A tyrosine on one target helix, touched by both helices of the starting binder, was the landmark of this site. The target was a DUF1844 domain-containing protein from Methylosinus, possibly a single domain of it, and the binder was a 64-residue minibinder.

Target sequence: MSAKEPIEEDITQTTASFALYSAYRLIVVVALAGIPLDESRLRDLETEALIDAAEVMEDMRPKASREAISSGLSVARELFEKYRSWRNSA

Starting binder: SEEAVALAKELASEAKRYIDYVVARLEADDDDDDDDDDEEFRAYIKRFKEEMDKDMEESMKKLL

The two are predicted to dock like this:
Amino acid sequence: MSAKEPIEEDITQTTASFALYSAYRLIVVVALAGIPLDESRLRDLETEALIDAAEVMEDMRPKASREAISSGLSVARELFEKYRSWRNSA
Amino acid sequence: SEEAVALAKELASEAKRYIDYVVARLEADDDDDDDDDDEEFRAYIKRFKEEMDKDMEESMKKLL
């Protein structure tokens, strides 16, 4: 029998993907419009993407572990922190 | 801007990596019927991956 204990991980990984894709779509709009990506806009985009991902997960899987969803959002948040760190180290 | 394009590329790569992992797990792990909630979740995930792949390919061409 294959274990299915990583359902929490599937929720986490899916949430991360949803957030990153939501952010991707927003960044594409910014890039095509030629709008500068300052720190304020980057934080706004991150926040919107995380909220969107959480809402989609709650709609799609209402009984999903809040901890698993939160972990997925944290994965996405870490990517944004890494990107901001690279920008600020210049 | 060049920074926005670079970030978009990284976001696309990571979003694809995470969902590809989940889809691969679902296909390897579950040829069984579980319950209806799991079926809907799996179907949504596979559809999400397909739609995301198409959208990212299309939009990335506009950026590059």

That tyrosine was target Y24. All structures were computed, and each outcome came from comparing predicted interfaces, with nothing measured. Each mutant was built on and compared with the best design so far, called the parent sequence, and its mutations were carried forward only where stated.

## Mutant 1

In A12→Y/Y21→L/V22→L, the original binder residues lay against target Y24, Q13, and both D10 and Q13, respectively. Predicted binding was flat against the parent sequence. Y12 still met target Y24, and L22 added T14, but L21 only grazed Q13, so small gains and losses may have cancelled.

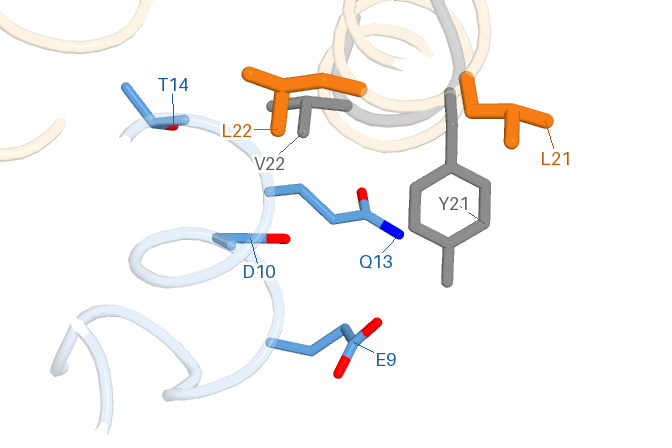
V22→L/Y21→L beside target D10, Q13 and T14, with old side chains gray, new ones orange and target residues blue. Here and below, any dashes link polar atoms that lie close in one sampled model; the text follows the consensus of the predictions, so the two can differ.

## Mutant 2

Y44→H/M60→F changed a tyrosine resting on target F18 and M60, and a methionine touching target Y24. The pair was predicted to be detrimental to binding. F60 kept target Y24, while H44 lost F18, suggesting that a smaller, more polar ring covered this hydrophobic patch less well.

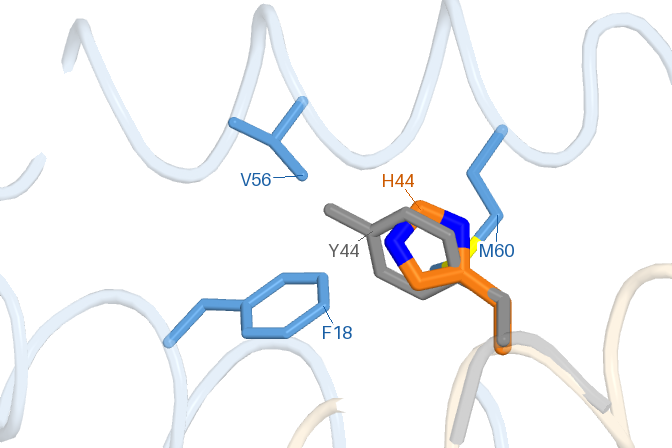
Y44→H beside target F18, V56 and M60.

## Mutant 3

Before L11→Q/F41→L/R42→Q, binder L11 sat among target A23, Y24, I27 and F80, F41 met target T14, M60 and R61, and R42 had no lasting partner. The mutant was modelled as a far weaker binder. It could not be placed reliably. A polar amide in the greasy pocket around L11 was a plausible cause, though not an isolated one.

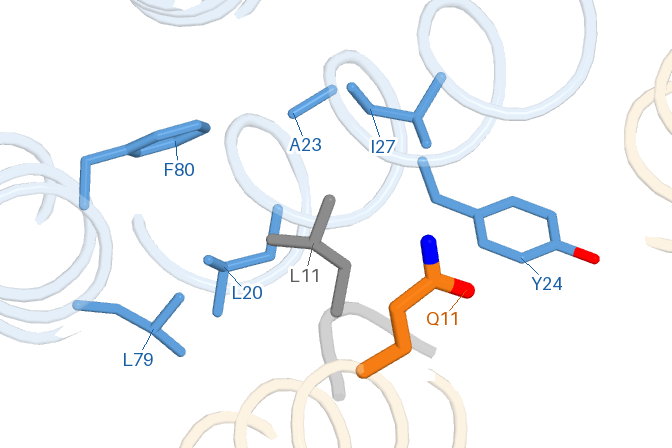
L11→Q, overlaid on the parent's pose, among target A23, Y24, I27 and F80.

## Mutant 4

L11→E/F41→D put acids in place of the leucine beside target I27 and F80 and the phenylalanine beside target T14 and M60. Predicted binding fell steeply. No dependable pose emerged, probably because burying charges against largely nonpolar surfaces strips away their water with little compensation.

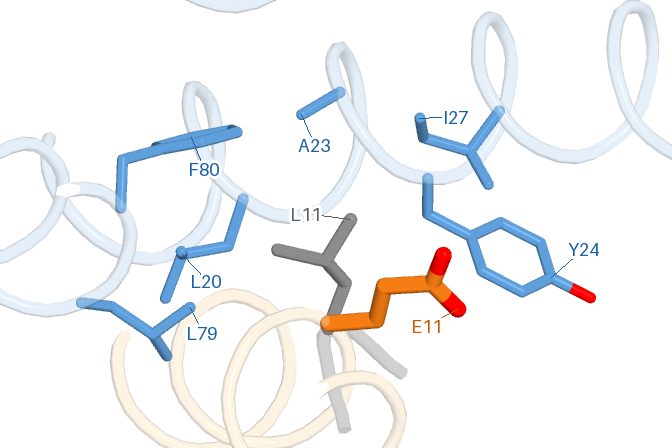
L11→E, overlaid on the parent's pose, among target L20, Y24, I27 and F80.

## Mutant 5

R25→Y/F48→Y replaced an arginine that touched target P6 and paired with D10, and a ring lying on target S17, F18 and Y21. The expected effect on binding was neutral. Y48 added hydrogen bonds to the side chain and backbone of target S17, perhaps offsetting the salt bridge that Y25 could not make.

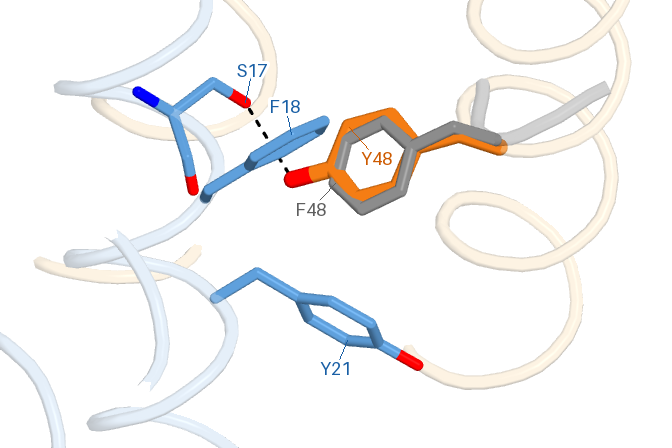
F48→Y beside target S17, F18 and Y21.

## Mutant 6

A15→K/Y21→L/F41→Q altered an alanine tucked against target S17, L20 and Y21, a tyrosine on target Q13, and the ring on target T14, M60 and R61. The result was a much weaker predicted binder. Q41 hydrogen-bonded to target M60 and R61 but left T14, and binder D38 lost its salt bridge to R61. K15 stayed in the alanine's niche, where its bulk and charge may also have been costly.

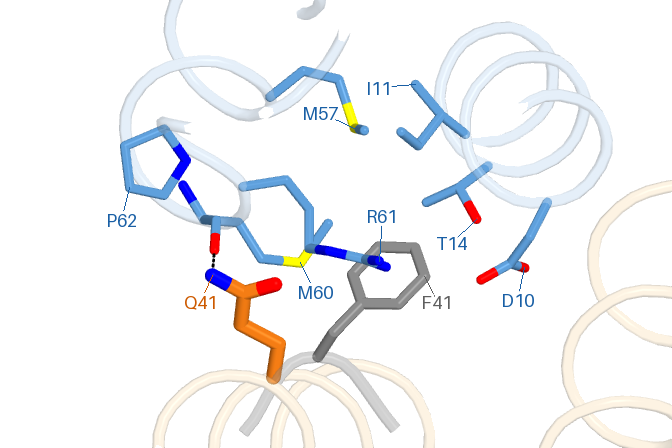
F41→Q beside target T14, M60 and R61.

## Mutant 7

A8→I/R25→I/F41→M changed the alanine on target Y24, the arginine paired with target D10, and the ring spanning target T14, M60 and R61. Computed binding stayed about level. I8 reached target I27 and V28, while I25 gave up the salt bridge and M41 kept only M60 and R61. The added packing may have balanced those losses.

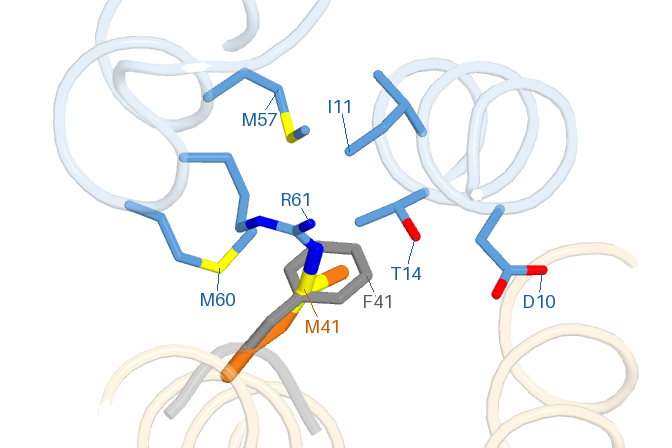
F41→M beside target T14, M60 and R61.

## Mutant 8

In A15→V/M56→N/L63→Y, the alanine had faced target S17, L20 and Y21, the methionine target Y21 and Y24, and the leucine target L32. The set was predicted to harm binding severely. With no trustworthy pose, the cause remained open: branched valine may have crowded the interface, or asparagine may have covered the target's rings poorly.

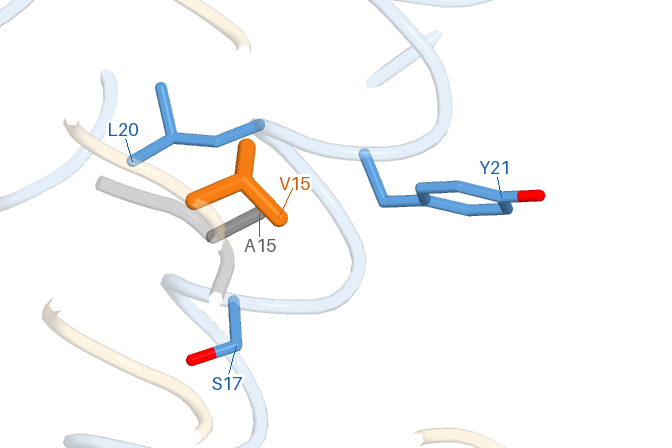
A15→V beside target S17, L20 and Y21.

## Mutant 9

F48→Y/D55→F altered the ring on target S17, F18 and Y21, and an aspartate hydrogen-bonded to target Y21. This mutant was a stronger predicted binder and became the parent sequence. Y48 again hydrogen-bonded to target S17, and F55 spread across target Y21, Y24 and R25. An aromatic face probably suited those tyrosines better than a carboxylate did, although neither mutation was tested alone.

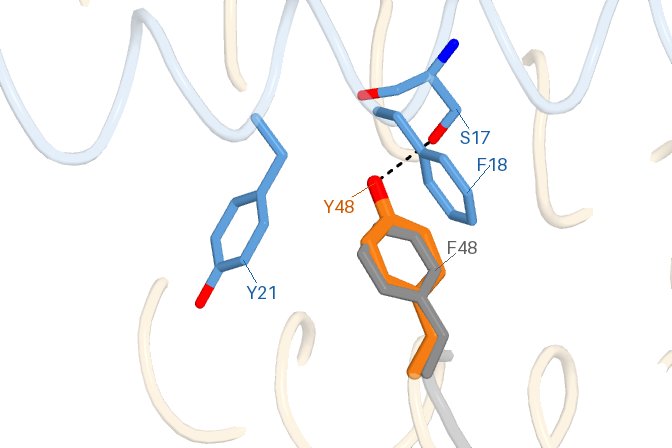
F48→Y with target S17, F18 and Y21.

## Mutant 10

I45→V/M56→I/M60→I changed an isoleucine on target T14 and F18 and two methionines on target Y24, the first also touching Y21. Predicted binding was essentially unchanged. I56 retained both target tyrosines, while V45 and I60 only brushed the target, suggesting that close packing at those two positions mattered little.

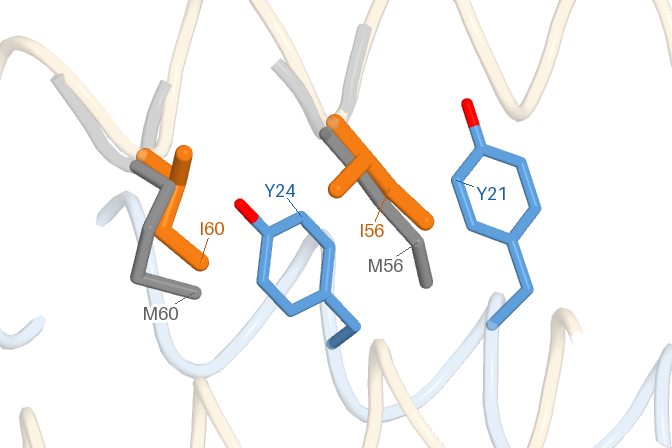
M56→I/M60→I beside target Y21 and Y24.

## Mutant 11

Y18→R/D34→A/I45→V replaced a tyrosine lying across target Q13, A16, S17, L20 and V75, a loop aspartate with no regular partner, and the isoleucine on target T14 and F18. The combination was predicted to benefit binding and became the parent sequence. R18 hydrogen-bonded to target Q13 and kept V75, A34 stayed clear, and V45 skimmed T14. Binder D37 also gained a backbone hydrogen bond to target R61. The new polar contacts may have outweighed the lost packing, but no single mutation could be credited.

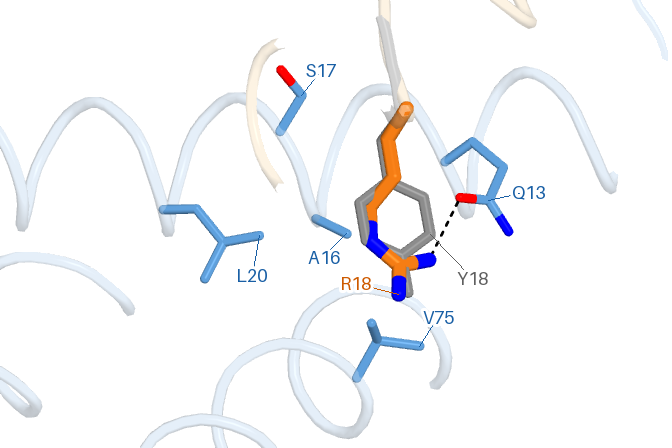
Y18→R beside target Q13, L20 and V75.

## Mutant 12

L7→Q/E27→R changed a leucine against target I27 and Y83, and a glutamate off the interface. The mutant was expected to bind more weakly than the parent sequence. Q7 traded target Y83 for L42, and binder E3 lost its backbone hydrogen bond to Y83. Binder R27 made no contact, so a polar residue on a hydrophobic patch seemed the likelier cause.

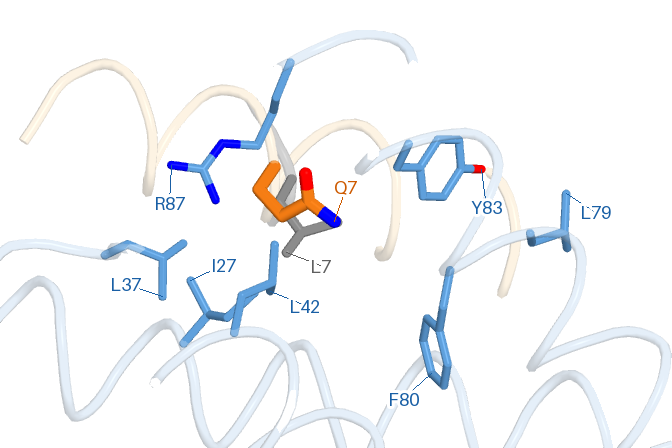
L7→Q beside target I27, L42 and Y83.

## Mutant 13

In R17→E/Y44→S, the arginine had no stable contact, while the tyrosine covered target F18, V56 and M60. Modelled binding went down. S44 reached only target M60, and E17 remained unengaged. As with histidine at position 44, uncovering target F18 was a likely cost.

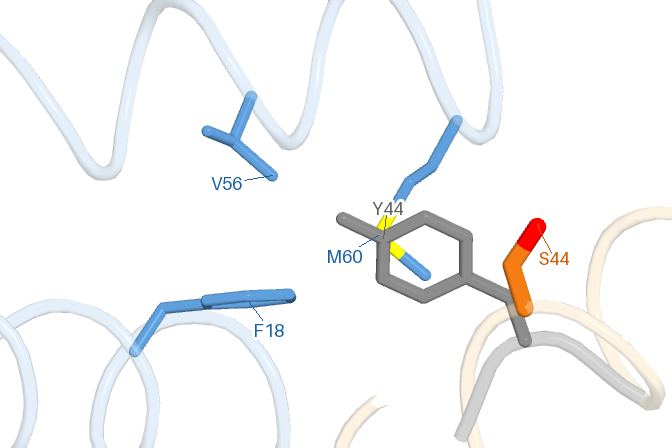
Y44→S beside target F18, V56 and M60.

## Mutant 14

A4→T/V5→I/D37→E altered an alanine on target A31, a valine outside the interface, and the aspartate with a backbone hydrogen bond to target R61. The predicted effect on binding was unfavorable. Yet T4 kept target A31, and E37 gained a salt bridge to R61 and a hydrogen bond to the K63 backbone. Losses elsewhere may have counted for more, as binder R18 left target V75 and binder Y44 left target F18.

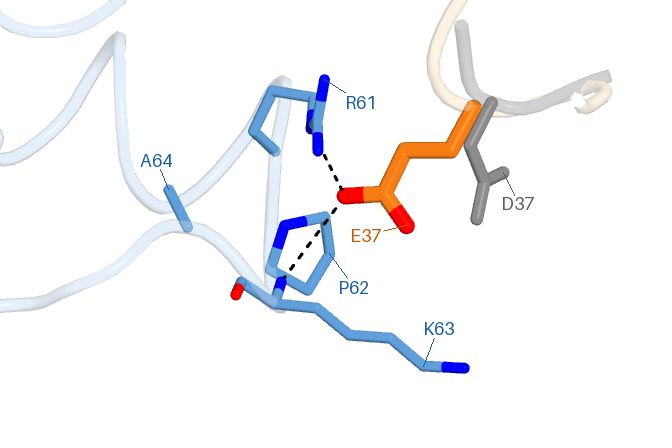
D37→E beside target R61 and K63.

## Mutant 15

A4→T/L26→F changed the alanine on target A31 and a leucine on target P6. This was a weaker binder in the prediction. T4 still met target A31, F26 shifted to D10, and binder E3 lost its salt bridge to target R87. Both mutants carrying T4 had now fared worse, hinting at limited room there without proving it.

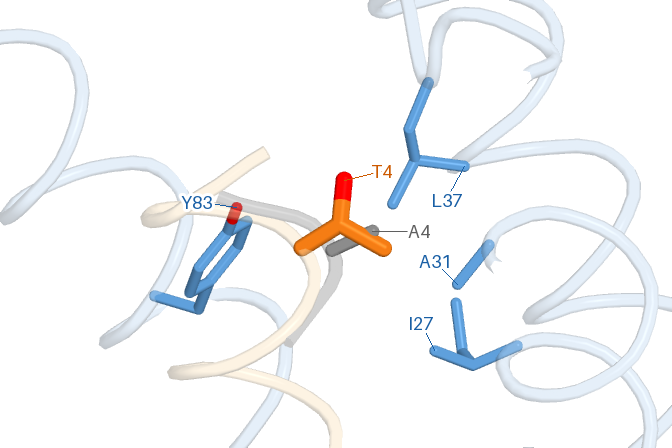
A4→T beside target I27, A31 and Y83.

## Mutant 16

L26→G/A28→V/D31→L replaced the leucine on target P6, an alanine without a partner, and a loop aspartate grazing target A3. Predicted binding dropped. None of the new residues held a contact, and binder F41 lost target R61, although binder R42 gained a salt bridge to target D10. Glycine may have loosened the helix end as well as removing packing.

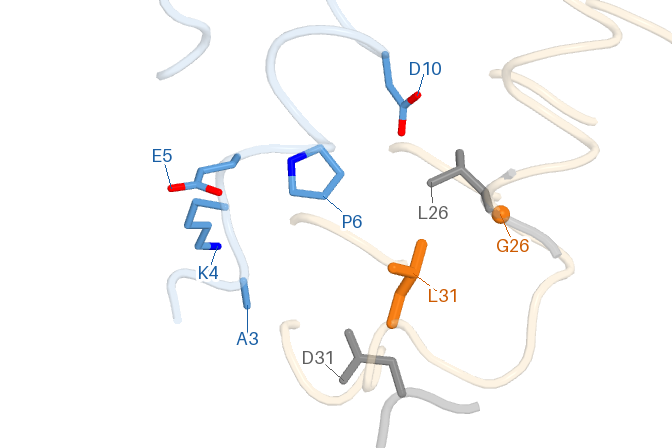
L26→G/D31→L beside target A3, P6 and D10.

## The resulting design

The best design was mutant 11, which carried Y18→R/D34→A/I45→V/F48→Y/D55→F and was predicted to bind far better than the start, with a confidently modelled interface.

Final binder: SEEAVALAKELASEAKRRIDYVVARLEADDDDDADDDDEEFRAYVKRYKEEMDKFMEESMKKLL

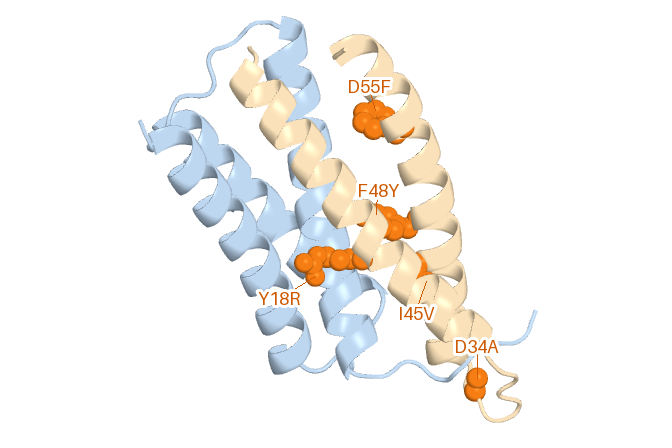
The final complex, with the target pale blue, the binder pale orange and side chains that differ from the start as orange spheres.

## What the target wanted

On the binder's first helix, the predictions favored leucines at 7 and 11 against the hydrophobic patch around target I27, alanines at 4 and 15, and leucine at 26 on target P6. Arginine at 18, bonded to target Q13, belonged to a favored combination.

On the second helix they favored aromatics: F41 and Y44 around target M60, Y48 offering its hydroxyl to target S17, and F55 over target Y21 and Y24. Methionine at 41, valine at 45 and isoleucine at 56 appeared tolerable.

They disfavored designs with polar or charged side chains at binder positions 7, 11, 41 or 56, larger ones at 4 or 15, a smaller one at 44, or glycine or phenylalanine at 26. Because mutations always came in groups, each preference remained an inference. New hydrogen bonds and salt bridges did not by themselves ensure better predicted binding, and seemed most useful when the main hydrophobic contacts stayed in place.